# Mutating a minibinder against a carboxypeptidase regulatory-like domain-containing protein

The target is a carboxypeptidase regulatory-like domain-containing protein from a Flavobacteriales bacterium.

Target sequence: MNKYILLLSALIMITPVALAQEESKYHIGRETAVENPVPGEGMIKGSVHSLHHLGHLAETEIDVTDGRQVEVDKHGRFEFEVDAGTHKIIVSHKGYKDLIIDKIVITEGKEVHINIALAPIEEEKKKKKN

Starting binder: QHHFMFSRDQLRQLFVDYILDQQGIRKVSQETVEELEEMFDEIVEQDPGIKEELSVLFREFLDESQ

In silico complex, binder last:
Amino acid sequence: MNKYILLLSALIMITPVALAQEESKYHIGRETAVENPVPGEGMIKGSVHSLHHLGHLAETEIDVTDGRQVEVDKHGRFEFEVDAGTHKIIVSHKGYKDLIIDKIVITEGKEVHINIALAPIEEEKKKKKN
Amino acid sequence: QHHFMFSRDQLRQLFVDYILDQQGIRKVSQETVEELEEMFDEIVEQDPGIKEELSVLFREFLDESQ
């Protein structure tokens, strides 16, 4: 086999796709007032969806740095109280890349909406599906 | 990739945050959020096919937010 044919095939198959591979994404969005505020607390609210498949990601877990785990609802939505201050969450779903969102600033009596889109793990896509 | 769509509820929330981000506004009243949600609902009612275009736009918006 000519080395040039092997080299060309490898470059076509690997390089452009690997460089274009997507990461999980988020946007920390608007802040609004909480309707029935609890002193010293605010809210983190939002939704999780897939970058590659239609719709939301039920069964996503959110690990909060205060030790709690929060599961999103069947529509991929979450809403939970936290102390006022700066927070980090880790968003995970089987078959998707973990996402760390830090520096979420929560003011007492306010909620922040976070938009989350998770990217599939490429090896998980290759293995599968079913 | 053009087959990927956010749900209508997710598009509504991304629409609100996209418009506010484009104007550099972070802190808003719930009334303003509701007005933007109503604007989104009217747009989609008049042109249901726009949801695919908005899904592409908001995917790019999320890319830029990194």

Every structure and binding change here is a computer model's prediction of the interface, and none is measured.

## H2N/R8P

Q: Neither binder H2, in the N-terminal loop, nor R8, in helix 1, touches the target steadily. What does H2N/R8P do?

A: Predicted binding is improved, and this design becomes the incumbent. Neither new residue makes steady contact, but binder F4 now packs against target H49, and the backbone of binder S7 hydrogen-bonds to that histidine. Proline may steady the start of the helix and position the loop, though the two mutations cannot be separated.

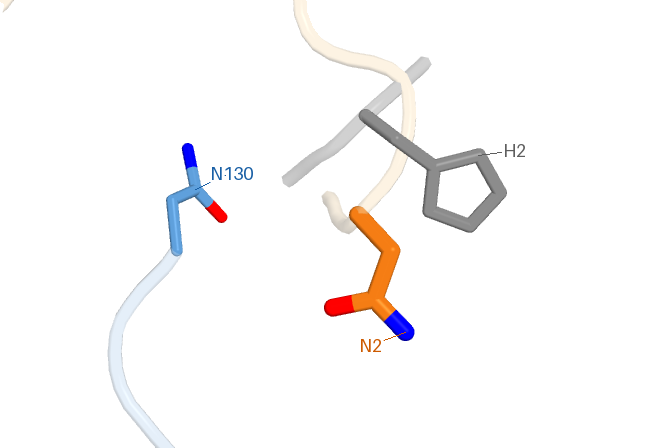
H2N near target N130, with the old side chain gray, the new one orange and target residues blue. Dashes in these pictures mark polar contacts in a single prediction; the text counts only contacts that most of the models share.

## H3L/F4R

Q: In the binder's N-terminal loop, H3 has no steady partner, while F4 lies against target H49, L51 and H52. How does H3L/F4R compare?

A: It is predicted to bind much more weakly, with no reliable placement on the target. Losing the ring's packing could contribute, but so could the hydrophobic leucine next door.

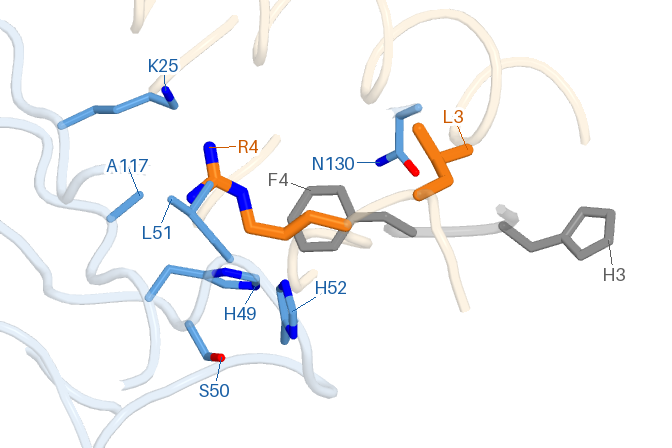
H3L/F4R overlaid on the earlier pose, near target H49, L51 and H52.

## F4P/L62F

Q: Binder F4 rests on target H49, L51 and H52, and helix 3 residue L62 on target K25 and Y26. What follows from F4P/L62F?

A: Predicted binding is sharply reduced, and the complex becomes uncertain. Proline removes the ring and restricts the backbone, while phenylalanine may crowd the site that leucine fills. Either could be responsible.

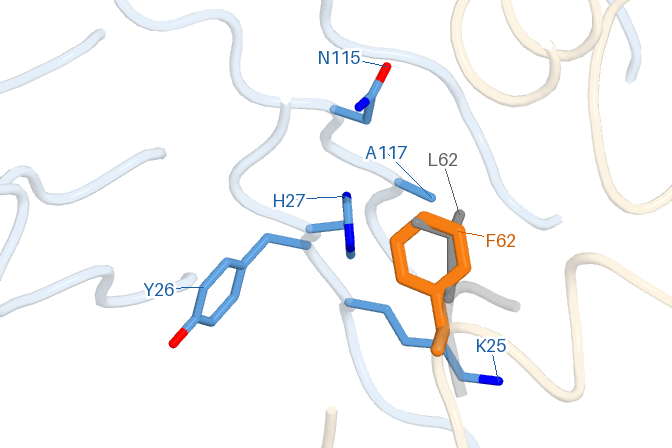
L62F beside target K25, Y26 and H27.

## Q10Y

Q: Binder Q10, in helix 1, hydrogen-bonds to target S47 and packs against H49. What happens with Q10Y?

A: The mutation is expected to enhance affinity and is carried forward. Y10 packs against target S47, H49 and I116 and hydrogen-bonds to the I116 backbone. Binder F4 also picks up target S50 and H53. Tyrosine probably suits these strands because its ring covers more surface while its hydroxyl still supplies a polar bond.

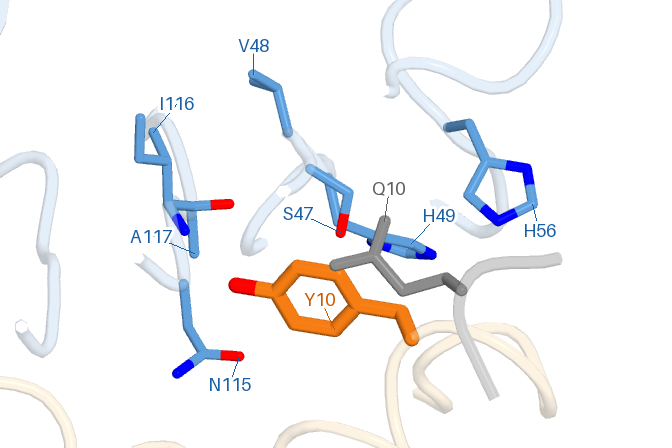
Q10Y with target S47, H49 and I116.

## V16W/Y18F

Q: In binder helix 1, V16 leans on target R30, and Y18 just grazes target L11. How does V16W/Y18F fare?

A: It underperforms badly in silico, leaving no dependable binding position. Tryptophan may be too bulky beside R30, although the loss of the tyrosine hydroxyl could also matter.

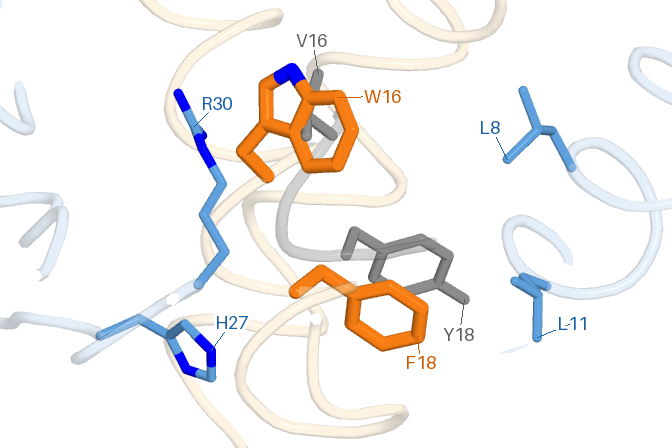
V16W/Y18F superimposed on the earlier pose, with target L11 and R30.

## R26L/Q46M

Q: Binder loop residue R26 joins target E31 through a backbone hydrogen bond and a salt bridge. Q46, in helix 2, has no steady contact. What comes of R26L/Q46M?

A: Predicted binding is far weaker, and the model cannot place the binder with confidence. Leucine cannot form the salt bridge, a plausible cost, but the effect of Q46M is unknown.

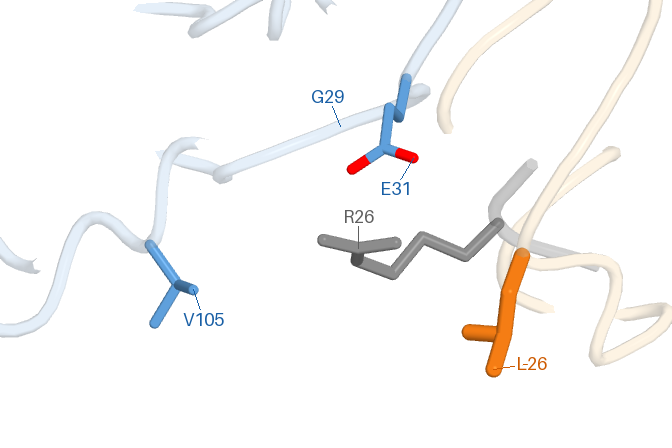
R26L set on the earlier pose, near target G29 and E31.

## Y10R/L62T

Q: Binder Y10 covers target S47, H49 and I116, while L62 meets target K25 and Y26. What is the effect of Y10R/L62T?

A: The pair is expected to reduce affinity greatly, and no convincing complex emerges. A flexible, charged side chain replaces the ring and a shorter, more polar one replaces leucine, so packing may suffer at both sites.

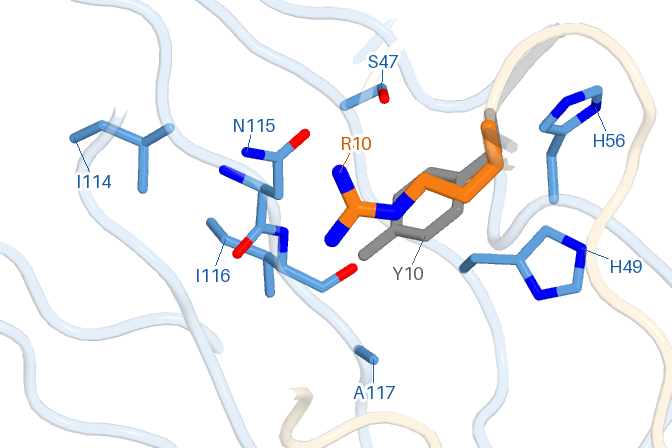
Y10R laid over the earlier pose, with target S47, H49 and I116.

## D21E/V28S

Q: Binder D21, in helix 1, touches target H27. Loop residue V28 packs against target R30 and pairs backbone to backbone with E31. Does D21E/V28S change anything?

A: Predicted binding drops steeply, with the binder's position unresolved. Serine can make the same backbone bond but offers less nonpolar surface to R30. Glutamate keeps the charge but adds length, which might also be harmful.

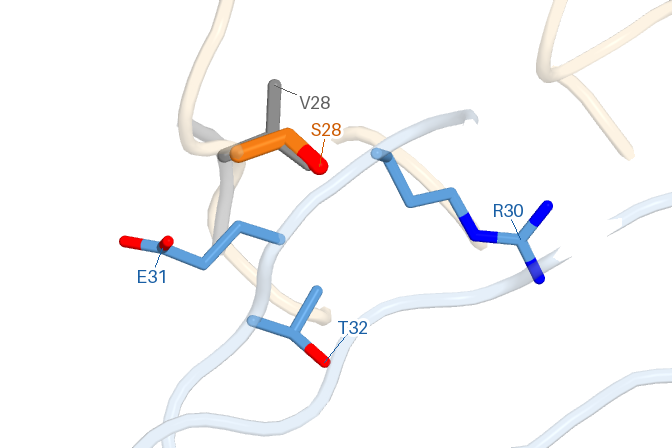
V28S on the earlier pose, beside target R30, E31 and T32.

## D17T/D21T

Q: Binder D17, in helix 1, packs against target G29, forms a salt bridge with R30, and hydrogen-bonds to the R30 backbone, H113 and N115. D21 touches target H27. What about D17T/D21T?

A: This design is predicted to bind far more weakly and lacks a credible placement. Threonine cannot reproduce the charged network around D17, and its branched side chain is less suited to helices. Either mutation could account for the loss.

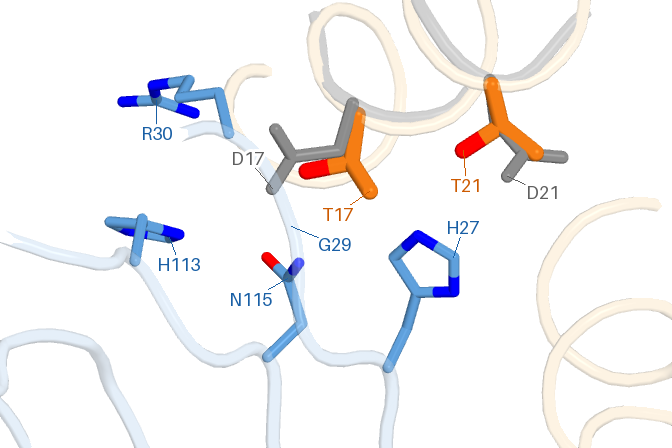
D17T/D21T overlaid on the earlier pose, with target H27, R30, H113 and N115.

## D21L/R26L

Q: Binder D21 sits against target H27, and R26 pairs with target E31. How does D21L/R26L perform?

A: In silico it underperforms by a wide margin, and the arrangement of the chains is uncertain. Both mutations trade a charge for a hydrophobic group, so the missing salt bridge to E31 is only one possible cause.

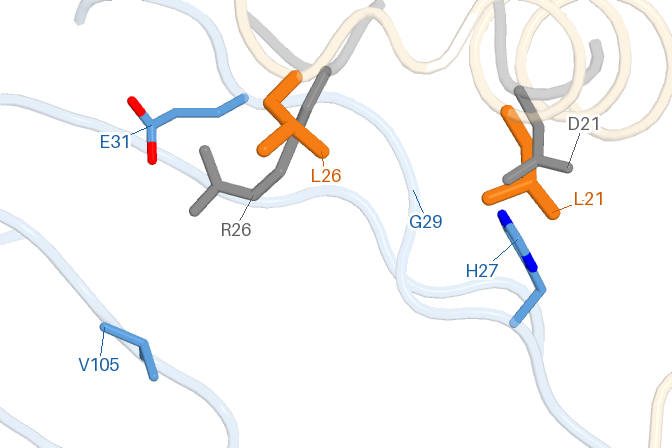
D21L/R26L superimposed on the earlier pose, near target H27 and E31.

## F4I/V28S

Q: Binder F4 lies along target residues H49 to H53, and V28 contacts target R30 and E31. Where does F4I/V28S lead?

A: Predicted binding is greatly reduced, without a trustworthy complex. Isoleucine lacks the flat ring that may suit the histidines. However, V28S has now appeared in two much weaker designs and could be the shared cause.

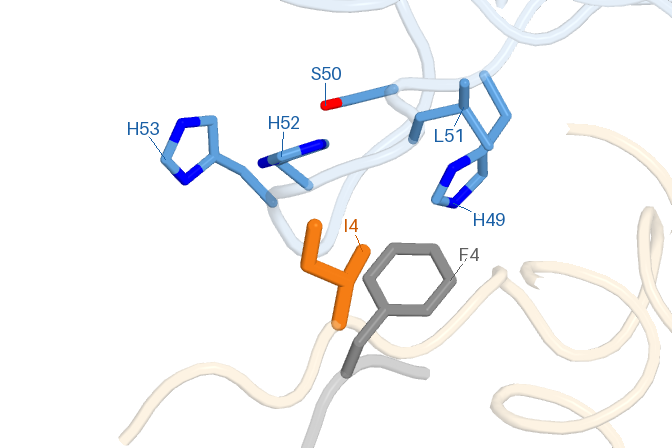
F4I set on the earlier pose, along target H49 to H53.

## Q13T

Q: Binder Q13, in helix 1, hydrogen-bonds to target R30 and packs against H113. What does Q13T bring?

A: Predicted binding is essentially unchanged, so the incumbent keeps Q13. T13 still meets target H113 and bonds to R30 through its own backbone. Binder D17 gains target H27, while F4 loses target S50 and V28 loses target R30. These small trades may cancel out.

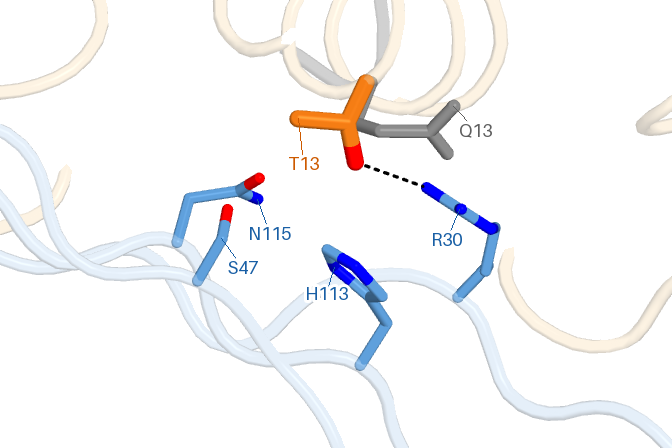
Q13T with target R30 and H113.

## V16Y/E60W

Q: Binder V16 contacts target R30, and E60, in helix 3, contacts target P16. How does V16Y/E60W turn out?

A: A large loss of affinity is expected, and the model settles on no clear placement. As with V16W, a big ring may crowd R30, but both come with a second mutation.

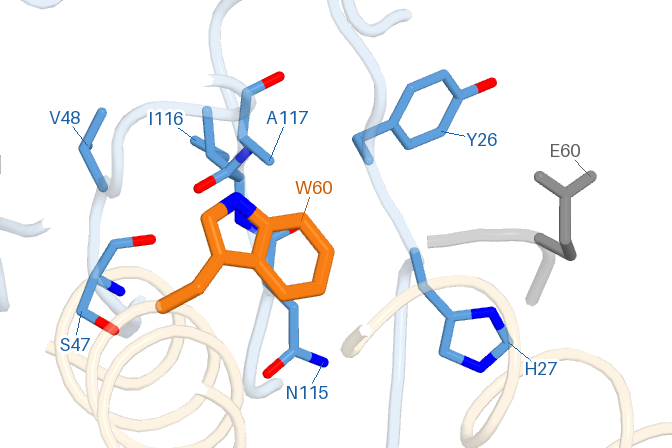
E60W laid over the earlier pose, with target Y26, H27 and N115.

## D21L

Q: Binder D21 rests against target H27. What does D21L do alone?

A: Predicted binding is much weaker, and the binder's position becomes unreliable. That modest contact does not explain so large an effect. Aspartate might complement the histidine or support the binder's own shape. This mutation could by itself explain the D21L/R26L result.

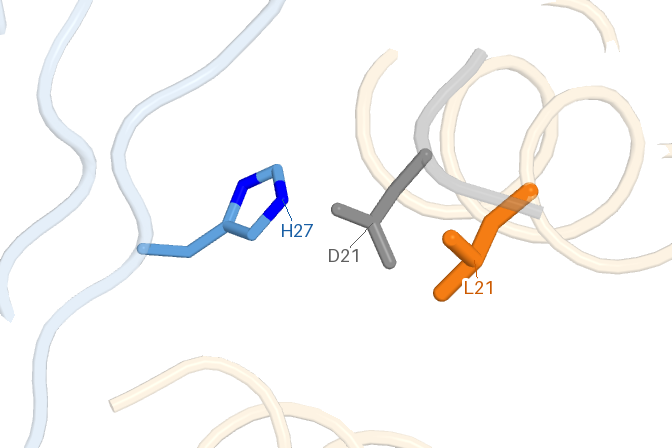
D21L beside target H27.

## L14Q/D21V

Q: In binder helix 1, L14 packs against target N115 and D21 against target H27. What results from L14Q/D21V?

A: The design is predicted to bind much more weakly, again with an uncertain complex. Glutamine may weaken nonpolar packing, but every replacement of D21 has accompanied a large drop, so D21V may be enough.

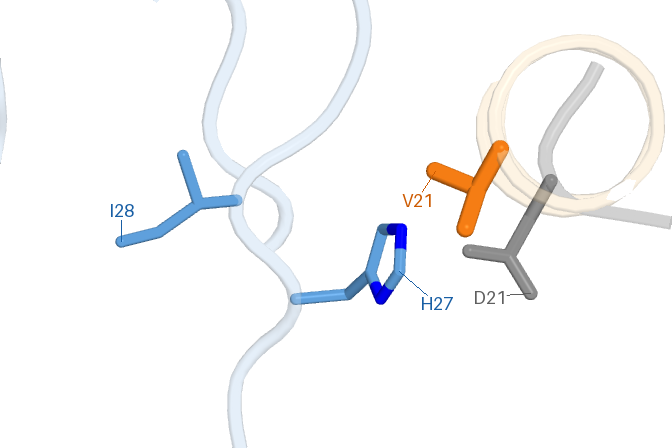
D21V on the earlier pose, near target H27 and I28.

## D9W/D17W

Q: Binder D9, in helix 1, only brushes target H56 and R77, while D17 bonds to target R30, H113 and N115. How does D9W/D17W do?

A: It underperforms heavily in silico and finds no convincing position. Tryptophan at 17 probably crowds the polar site as well as removing the salt bridge, though D9W may contribute.

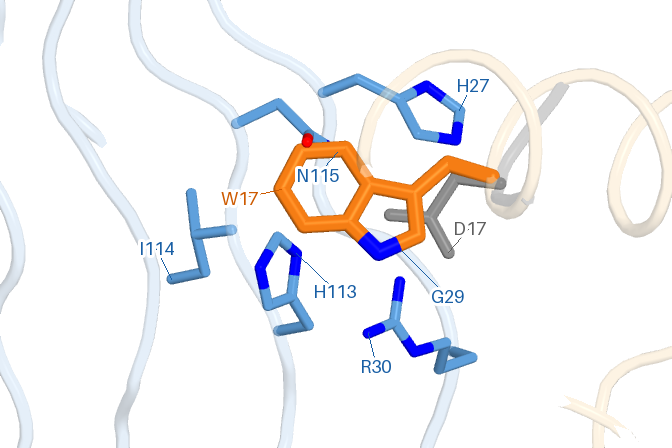
D17W overlaid on the earlier pose, with target R30, H113 and N115.

## F4R/E42R

Q: Binder F4 packs along target H49 to H53, and E42, in helix 2, has no steady contact. What happens with F4R/E42R?

A: Predicted binding is stronger, and this design replaces the incumbent. The binder shifts, and R4 forms a salt bridge with target E22 while packing against and hydrogen-bonding to H52. R42 makes no steady contact. Binder F6 gains target L51 and D17 gains target H27, whereas Y10 loses target S47 and R59 loses its salt bridge to target E22.

Arginine's reach and charge appear to suit this site, but neither mutation is tested alone. F4R also appears in the much weaker H3L/F4R design, which lacks Y10, so its effect may depend on the accompanying sequence.

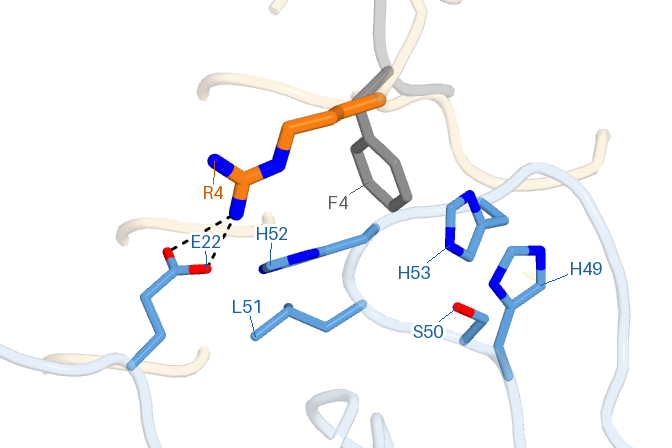
F4R with target E22 and H52.

## What the target wants from a binder

The best design carries H2N/F4R/R8P/Q10Y/E42R. It is predicted to bind far more tightly than the starting binder, with a confidently modelled interface.

Final binder: QNHRMFSPDYLRQLFVDYILDQQGIRKVSQETVEELEEMFDRIVEQDPGIKEELSVLFREFLDESQ

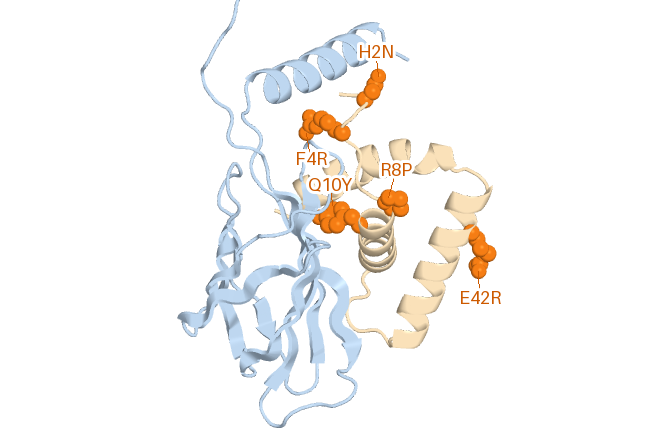
The final complex, with the target pale blue, the binder pale orange and side chains that differ from the start as orange spheres.

In binder helix 1, the predictions favor tyrosine at 10, packing against target H49 and I116 and bonding to the I116 backbone. They also favor keeping aspartate at 17, facing target R30 and N115, and at 21, where leucine alone causes a large predicted loss. Compact nonpolar side chains at binder 16 and 28 appear to suit target R30, while position 13 accepts glutamine or threonine.

Around this core, binder R26 and V28 pair their backbones with target E31, and L62, D63 and Q66 meet target K25 and Y26. Binder position 4 can offer phenylalanine to the target's histidine-rich loop or, in the final sequence, arginine to target H52 and E22.

The predictions argue most directly against leucine at binder 21. They also caution against large rings at 16, replacing D17 or L62, leucine at 26 and serine at 28, although that evidence comes only from paired mutations.